# Mutating a minibinder against the C-terminal domain of a Eubacteriales transcriptional regulator

The binder covered one face of a target helix, where a small nonpolar patch lay among polar and charged side chains, and reached onto the neighboring loops and a strand. The target was the C-terminal region of a transcriptional regulatory protein from Eubacteriales. All structures and effects described here came from computation, with interfaces scored in models and nothing measured by experiment.

Target sequence: MAILRRVYSPPRQAQLPVFRLGKRVIDLEGSLVRHESAEYPLTAKEHALLLKLYENRNRIVTSDALCQAAWNDDYYGYENTLMVHIRRIREKIEDDPSSPEYLLTVRGLGYKLIVRE

Starting binder: GDEEVERLLRRFPPQFREFLRQVVEDMRRRGASERGIRNFFEDTEDFTDESLEDVEREFRENMRRRNQ

This is the structural model for those sequences.
């Protein structure tokens, strides 16, 4: 009788994404945005929010889901803090943060990251 | 408390203080802790007037929808 030895391989850990928004490279592996010759570090919250948005790119992510992704167990009353962090992200990824092209508000629901692949 | 919030508000241009006071009241109504409120101010304190104007616009739209 041949003994079938099962080699348990853990699931491959997901690599963090690197993607383009126009002329910018959003490097979630390195936690930075590259634009022209400059690099702009992402804070931990900006990284968590961008990752959640990218995982659901081109679809609406509710404000509650974004708050949960960034603030885990203590996110009650955080919708206004989320709004501030969305503005911070826009300042790094948009040419004009006041007229965003990629990170869009979906009023009454949440936000959507537009990614062309 | 309220005294700390008023002290934090004085770090911002006068035209934004009533808006930010309303933000704090909304956060308290929705269950934010005092630490959460301080974190909001820390996350906002380096904003330009343009950034504060955009955040205020979004806040007022959100409040309109919630109050309907």
């Amino acid at each position: 009788m041949a003994i079938l030895r099962r080699v348990y391989s853990p699931p491959r850990q997901a690599q963090l994404p690197v993607f383009r928004l126009g002329k910018r490279v959003i490097d979630l592996e390195g936690s930075l945005v590259r634009h022209e010759s400059a690099e702009y570090p992402l804070t931990a919250k900006e990284h968590a929010l961008l990752l959640k948005l990218y995982e659901n790119r081109n679809r609406i992510v509710t404000s509650d889901a974004l708050c949960q992704a960034a603030w885990n167990d203590d996110y009650y009353g955080y919708e206004n803090t989320l709004m501030v962090h969305i503005r911070r992200i826009r300042e790094k990824i948009e040419d004009d943060p006041s007229s965003p092209e990629y990170l869009l508000t979906v009023r009454g629901l949440g936000y959507k990251l537009i990614v062309r692949e | 408390g309220d005294e700390e919030v008023e002290r934090l508000l004085r770090r911002f241009p006068p035209q934004f203080r009533e808006f930010l006071r309303q933000v704090v009241e909304d956060m308290r109504r929705r269950g934010a802790s005092e630490r959460g409120i301080r974190n909001f101010f820390e996350d906002t304190e380096d904003f330009t007037d343009e950034s504060l104007e955009d955040v205020e616009r979004e806040f007022r739209e959100n409040m309109r929808r919630r109050n309907q």

The binder was 68 residues long, so every residue numbered above 68 here belongs to the target, and all others to the binder. At the start, binder Phe40, Phe47, Val55 and Phe59 covered the area around target Met83 and Val84. Around them, binder Arg30 paired with target Glu79, while Asp46, Asp54 and Glu58 paired with target Arg88, Arg87 and Arg90, respectively. Each step was made on the current lead, the best design up to that point.

## Arg35→Tyr/Val55→Lys/Arg65→Gln

Arg35 in helix 3 formed a salt bridge with target Asp74. In helix 4, Val55 rested against Met83 and Arg87, and Arg65 against the like-charged Arg107. The variant ranked far lower and could not be placed reliably on the target. Lysine beside Arg87 may have been repelled, but the lost salt bridge could also have mattered.

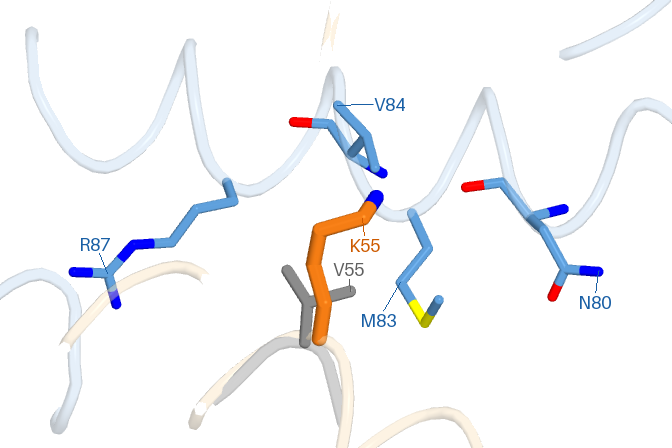
Val55→Lys overlaid on the earlier pose near target Met83, Val84 and Arg87, with the old side chain gray, the new one orange and target residues blue. These views use one predicted model apiece and draw its polar contacts as dashes; the description keeps to bonds found in a majority of the models.

## Ala32→Val/Asp43→Ser/Glu50→His

Ala32, in a loop, touched target Gly77. Asp43 in helix 3 hydrogen-bonded to His85 and made a backbone hydrogen bond with Arg88, while Glu50 in helix 4 bonded to Ser98 near the like-charged Asp96. Predicted affinity fell sharply, and no dependable complex emerged. Removing two acids facing an arginine-rich surface was one possible cause.

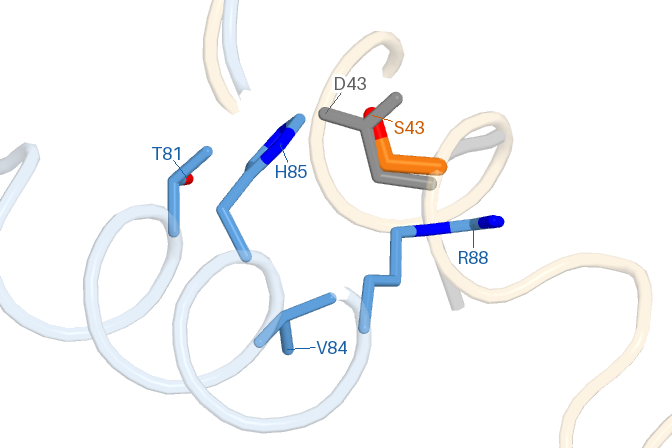
Asp43→Ser overlaid on the earlier pose near target Val84, His85 and Arg88.

## Phe47→Arg/Phe59→Met/Glu61→Tyr

Phe47, in the loop before helix 4, lay against target Val84, Arg87 and Arg88. Within that helix, Phe59 contacted Asn80 and Met83, and Glu61 grazed Arg107. The result was far inferior by the score, with its placement uncertain. A positive charge between two target arginines seemed a likely liability, although it was not tested alone.

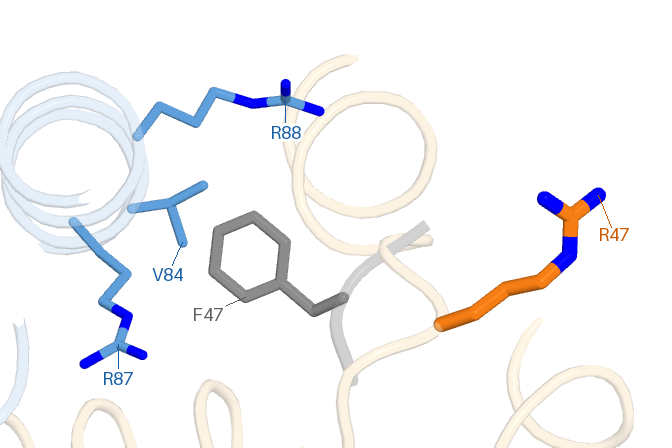
Phe47→Arg overlaid on the earlier pose among target Val84, Arg87 and Arg88.

## Asn62→Ile

Asn62 in helix 4 made only glancing contact with target Met83. The mutation was predicted to weaken binding greatly. Isoleucine came no closer to Met83, and elsewhere Ala32 lost its contact with Gly77 and Asp43 its packing against His85. These small changes did not explain so large a drop.

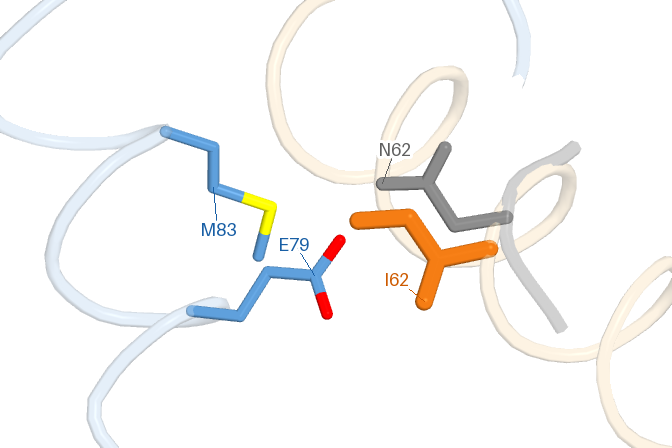
Asn62→Ile beside target Glu79 and Met83.

## Glu61→Arg

Glu61 in helix 4 scarcely reached target Arg107. With arginine there, the design ranked higher and became the current lead. Arg61 lay against Arg107 despite their shared charge, while the hydrogen bonds from Asp43 to His85 and from Asp54 to Ser98 disappeared. Arginines can stack through their flat ends, so the added contact may have outweighed the repulsion.

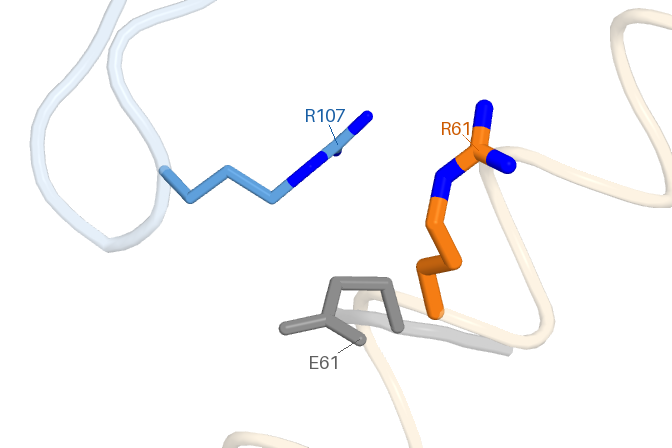
Glu61→Arg beside target Arg107.

## Gly36→Ser

Gly36 in helix 3 brushed target Asp74 and Tyr78. Predicted affinity fell, and the mutation was dropped. Serine touched and hydrogen-bonded to Tyr78, and binder Arg66 gained a salt bridge with Glu79. The added contacts left the decline unexplained.

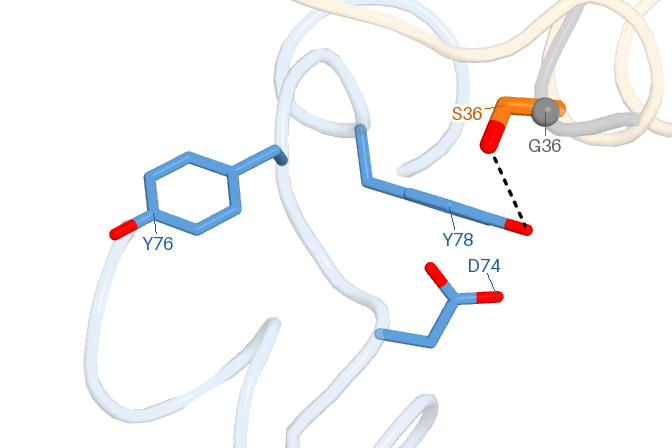
Gly36→Ser near target Asp74, Tyr76 and Tyr78.

## Asp43→Glu

In the current lead, Asp43 sat against target His85 and kept its backbone hydrogen bond with Arg88. The longer acid proved inferior by the score. It preserved both contacts and restored a hydrogen bond to His85, so missing interactions were not the cause. Its extra length and flexibility may have suited the site less well.

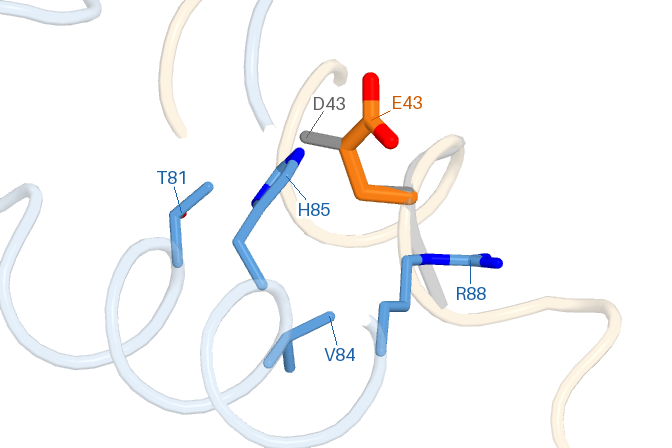
Asp43→Glu near target Thr81, Val84, His85 and Arg88.

## Phe47→Tyr

The loop residue Phe47 nestled among target Val84, Arg87 and Arg88. Adding a hydroxyl to its ring sent the design far down the ranking. Tyrosine kept all three contacts and hydrogen-bonded to the Val84 backbone, while binder Asn39 lost its bond to Tyr78. The site probably preferred a wholly nonpolar ring, since burying a hydroxyl can cost more than one hydrogen bond repays.

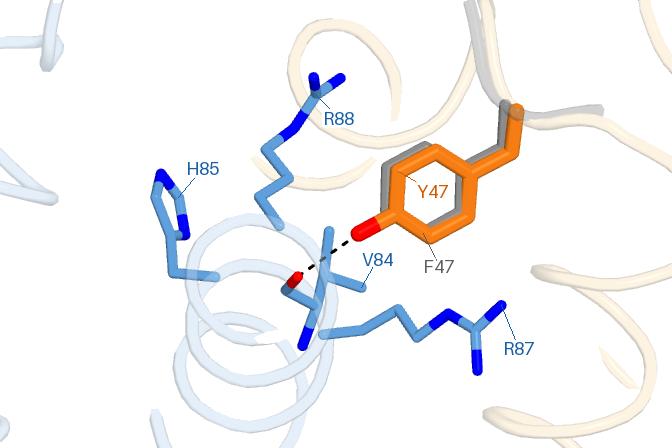
Phe47→Tyr among target Val84, His85, Arg87 and Arg88.

## Asn39→Val/Phe40→Ser/Ser51→His

In helix 3, Asn39 hydrogen-bonded to target Tyr78, and Phe40 covered Asn80, Thr81 and Val84. Ser51 in helix 4 touched Arg87 and bonded to Glu91. Together the mutations were predicted to weaken binding severely, and no trustworthy arrangement was found. Losing the central ring or crowding position 51 could each have contributed.

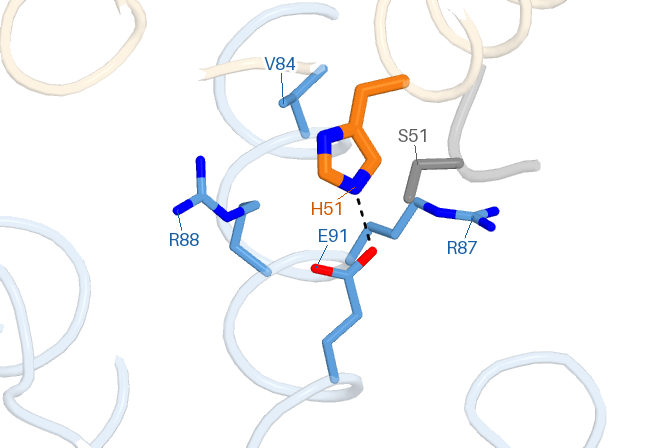
Ser51→His near target Val84, Arg87, Arg88 and Glu91.

## Arg30→His/Asp43→Gly/Phe59→Trp

Arg30 in helix 2 paired with target Glu79, Asp43 contacted His85 and Arg88, and Phe59 leaned on Asn80. This combination ranked much lower. His30 traded the salt bridge for a backbone hydrogen bond with Gly77, Gly43 hardly met the target, and Trp59 bonded to Asn80 and touched Met83. Gly36 and Asp54 gained hydrogen bonds, but Asp46 lost Arg88 and Val55 lost Met83. The new bonds apparently could not replace two salt bridges and the lost packing.

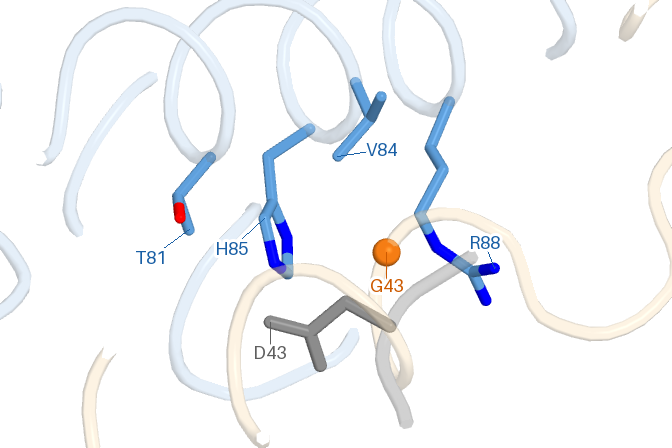
Asp43→Gly near target Thr81, Val84, His85 and Arg88.

## Arg65→Gly

Arg65, late in helix 4, lay against target Arg107 and Gly108. Removing its side chain left predicted affinity about the same, and the current lead was retained. Glycine made no lasting contact, suggesting that the arginine's packing and charge repulsion had either been minor or roughly canceled.

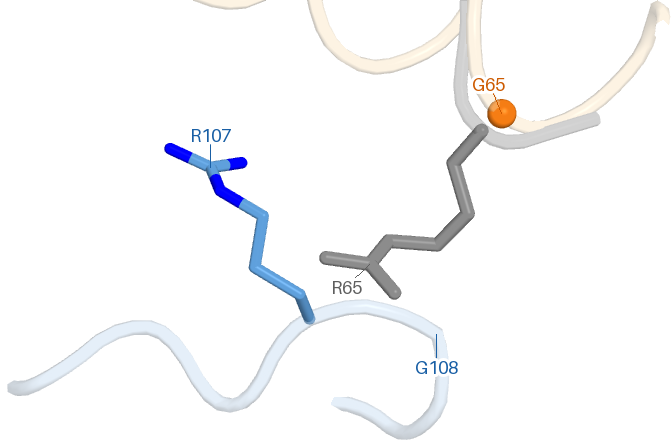
Arg65→Gly beside target Arg107 and Gly108.

## Arg30→Met/Asp54→Gly/Val55→Pro

Arg30 and Asp54 formed salt bridges with target Glu79 and Arg87, respectively. Asp54 also touched Ser98, and Val55 met Met83 and Arg87. The variant was greatly inferior by the score and lacked a credible docked structure. Besides removing both charge pairs, it put adjacent glycine and proline into helix 4, which probably destabilized that helix.

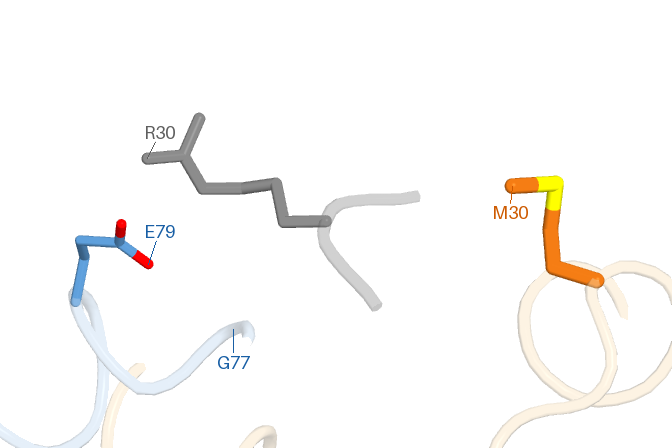
Arg30→Met overlaid on the earlier pose near target Gly77 and Glu79.

## Asp43→Met

Asp43 in helix 3 lay by target His85, with a backbone hydrogen bond to Arg88. Predicted affinity dropped steeply with methionine. The binder shifted, and Met43 contacted Trp71, Tyr78, Thr81 and His85. Helix 2 moved toward Tyr76 and Gly77, costing Val23 and Asp26 their hold on Asn80 and bringing Asp26 near the like-charged Glu79. As with glutamate, a longer side chain seemed a poor fit here.

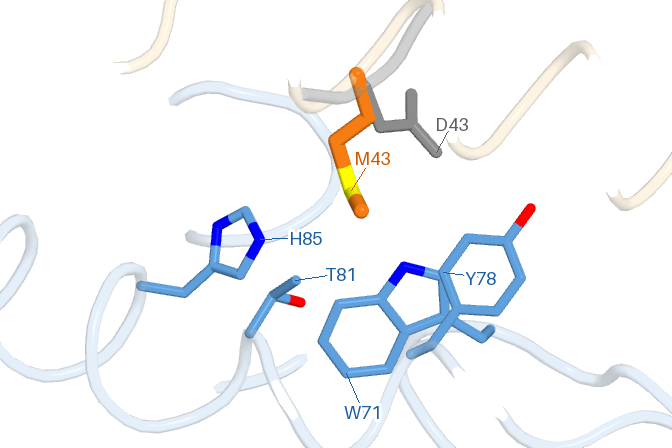
Asp43→Met near target Trp71, Tyr78, Thr81 and His85, with the old binder overlaid on the new pose.

## Asn39→Trp/Ser51→His/Phe59→Trp

Asn39 bonded to target Tyr78, Ser51 contacted Arg87 and Glu91, and Phe59 touched Asn80. The design ranked far below the current lead, with no well-defined position on the target. Three larger side chains may have overfilled the interface, though none could be blamed individually.

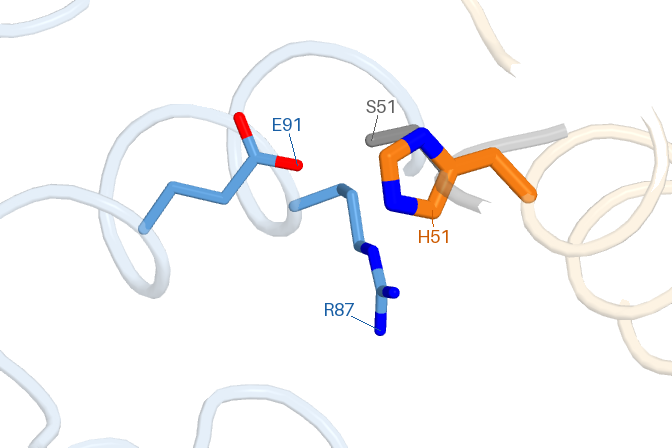
Ser51→His beside target Arg87 and Glu91.

## Phe47→Asn

The Phe47 ring spanned target Val84, Arg87 and Arg88. Its replacement was predicted to weaken binding substantially. Asparagine offered only a hydrogen bond to Arg88, and the binder moved, separating Val23 and Asp26 from Asn80 and bringing Asp26 close to Glu79. Taken with the tyrosine result, this suggested that nonpolar packing mattered more here than hydrogen bonding.

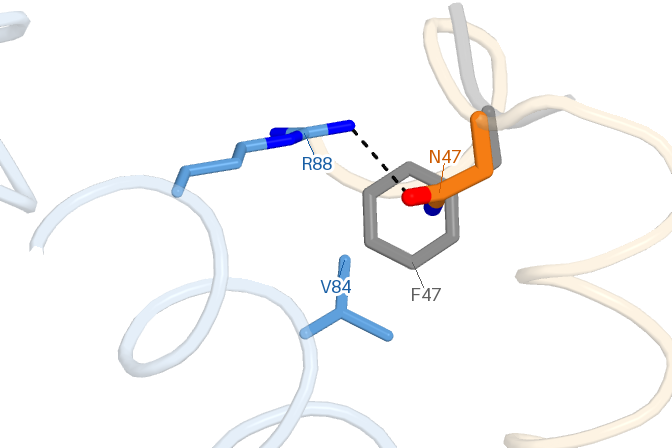
Phe47→Asn near target Val84 and Arg88, with the old binder overlaid on the new pose.

## Met27→Arg/Phe47→Arg/Arg61→Met

Met27 in helix 2 touched target Asn80, Phe47 sat among Val84, Arg87 and Arg88, and Arg61 lay against Arg107. Predicted affinity fell a long way, and the complex could not be modeled with confidence. This fitted a need for phenylalanine at position 47, although the other mutations may have shared responsibility.

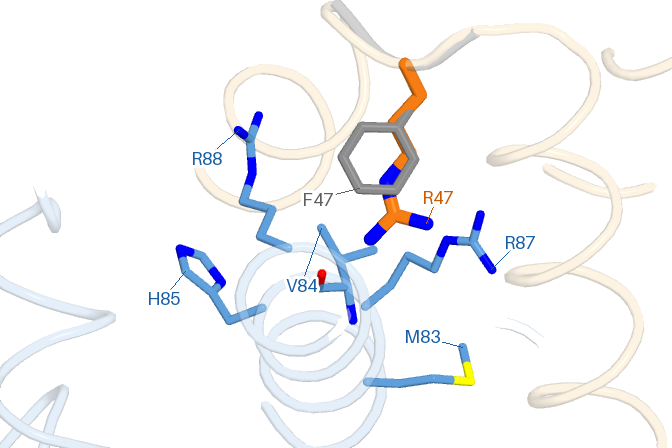
Phe47→Arg overlaid on the earlier pose near target Val84, Arg87 and Arg88.

## Ser51→Ala/Arg61→Glu/Arg65→Met

All three positions lay in helix 4. Ser51 touched target Arg87 and bonded to Glu91, while Arg61 and Arg65 both met Arg107, with Arg65 also reaching Gly108. The variant was superior by the score and was carried forward as the current lead.

Ala51 kept the Arg87 contact, Glu61 formed a salt bridge with Arg107, and Met65 only skimmed the target. Glu50 and Asp54 gained hydrogen bonds to Ser98 and Glu58 settled against Tyr111, while the Ala32–Gly77 and Asn39–Tyr78 contacts vanished. Less positive charge near Arg107 and alanine's preference for helices may both have helped. Glu61 had ranked below arginine earlier, so its value probably depended on the accompanying mutations.

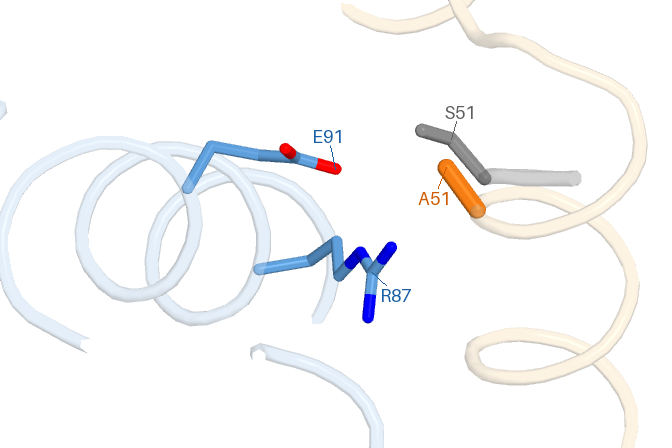
Ser51→Ala beside target Arg87 and Glu91.

## Asp46→Tyr

Asp46, in the loop after helix 3, formed a salt bridge with target Arg88. The ranking was essentially unchanged, and the current lead kept its aspartate. Tyrosine found no persistent partner, implying that this salt bridge had contributed little, perhaps because water competes well for exposed charges.

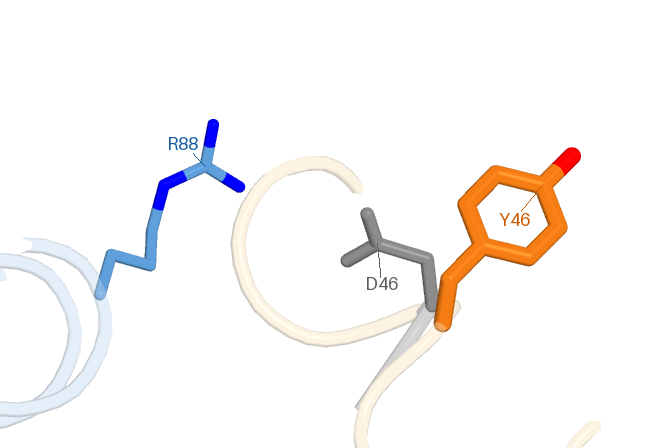
Asp46→Tyr beside target Arg88.

## Asn39→Phe/Asp54→Glu/Val55→Leu

Asn39 no longer had a stable target contact. Asp54 paired with target Arg87 and bonded to Ser98, and Val55 touched Met83 and Arg87. The variant ranked far lower. Phe39 found no partner, Glu54 only grazed Arg87 and Ser98, and Leu55 contacted Met83 and Val84. Glu58 also lost its salt bridge with Arg90, and Asp43 its packing against His85. The longer side chains may have displaced helix 4 from its polar partners.

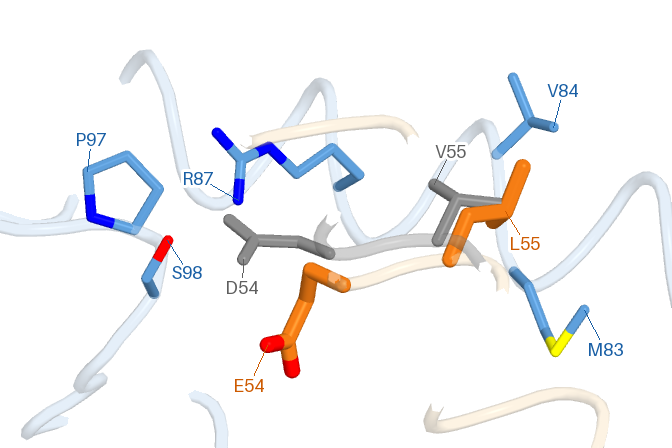
Asp54→Glu/Val55→Leu near target Met83, Val84, Arg87 and Ser98.

## The final design and what the target favors

The best design was the one produced by Ser51→Ala/Arg61→Glu/Arg65→Met. It ranked higher than the start and had a confidently predicted interface. Because position 61 had returned to glutamate, the net mutations were Ser51→Ala/Arg65→Met.

Final binder: GDEEVERLLRRFPPQFREFLRQVVEDMRRRGASERGIRNFFEDTEDFTDEALEDVEREFRENMRMRNQ

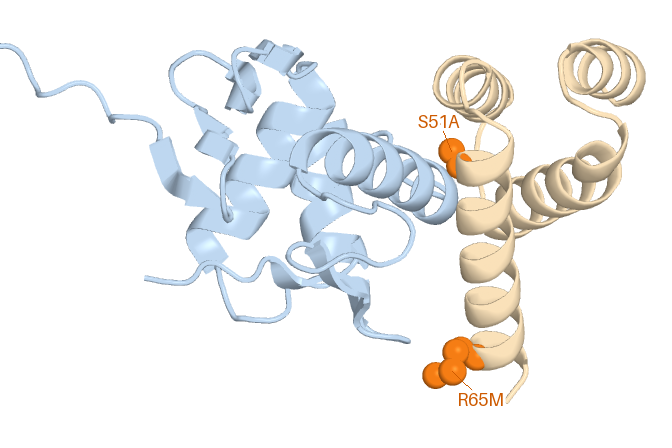
The final complex, with the target pale blue, the binder pale orange and side chains that differ from the start shown as orange spheres.

The predictions favored a nonpolar center over target Met83, Val84 and the stems of Arg87 and Arg88. Phenylalanine at binder position 47 had the clearest support, since both tyrosine and asparagine ranked far lower. Phe40, Val55 and Phe59 completed that center, though they were mutated only in combinations.

Around it, the models favored the short acid Asp43 against target His85. The best design also kept Asp54 against Arg87 and Ser98, Glu58 against Arg90 and Tyr111, Arg30 against Glu79, and Val23 and Asp26 against Asn80, none of them tested singly. It had a small residue at 51, and Glu61 facing Arg107 with a neutral residue at 65. Positions 46 and 65 tolerated the single replacements tried.

The predictions argued against polar groups at 47, longer side chains at 43, serine at 36, isoleucine at 62 and, less directly, added bulk or helix breakers at 51, 54 and 55. On this surface, preserving the close fit of the center was favored over adding hydrogen bonds.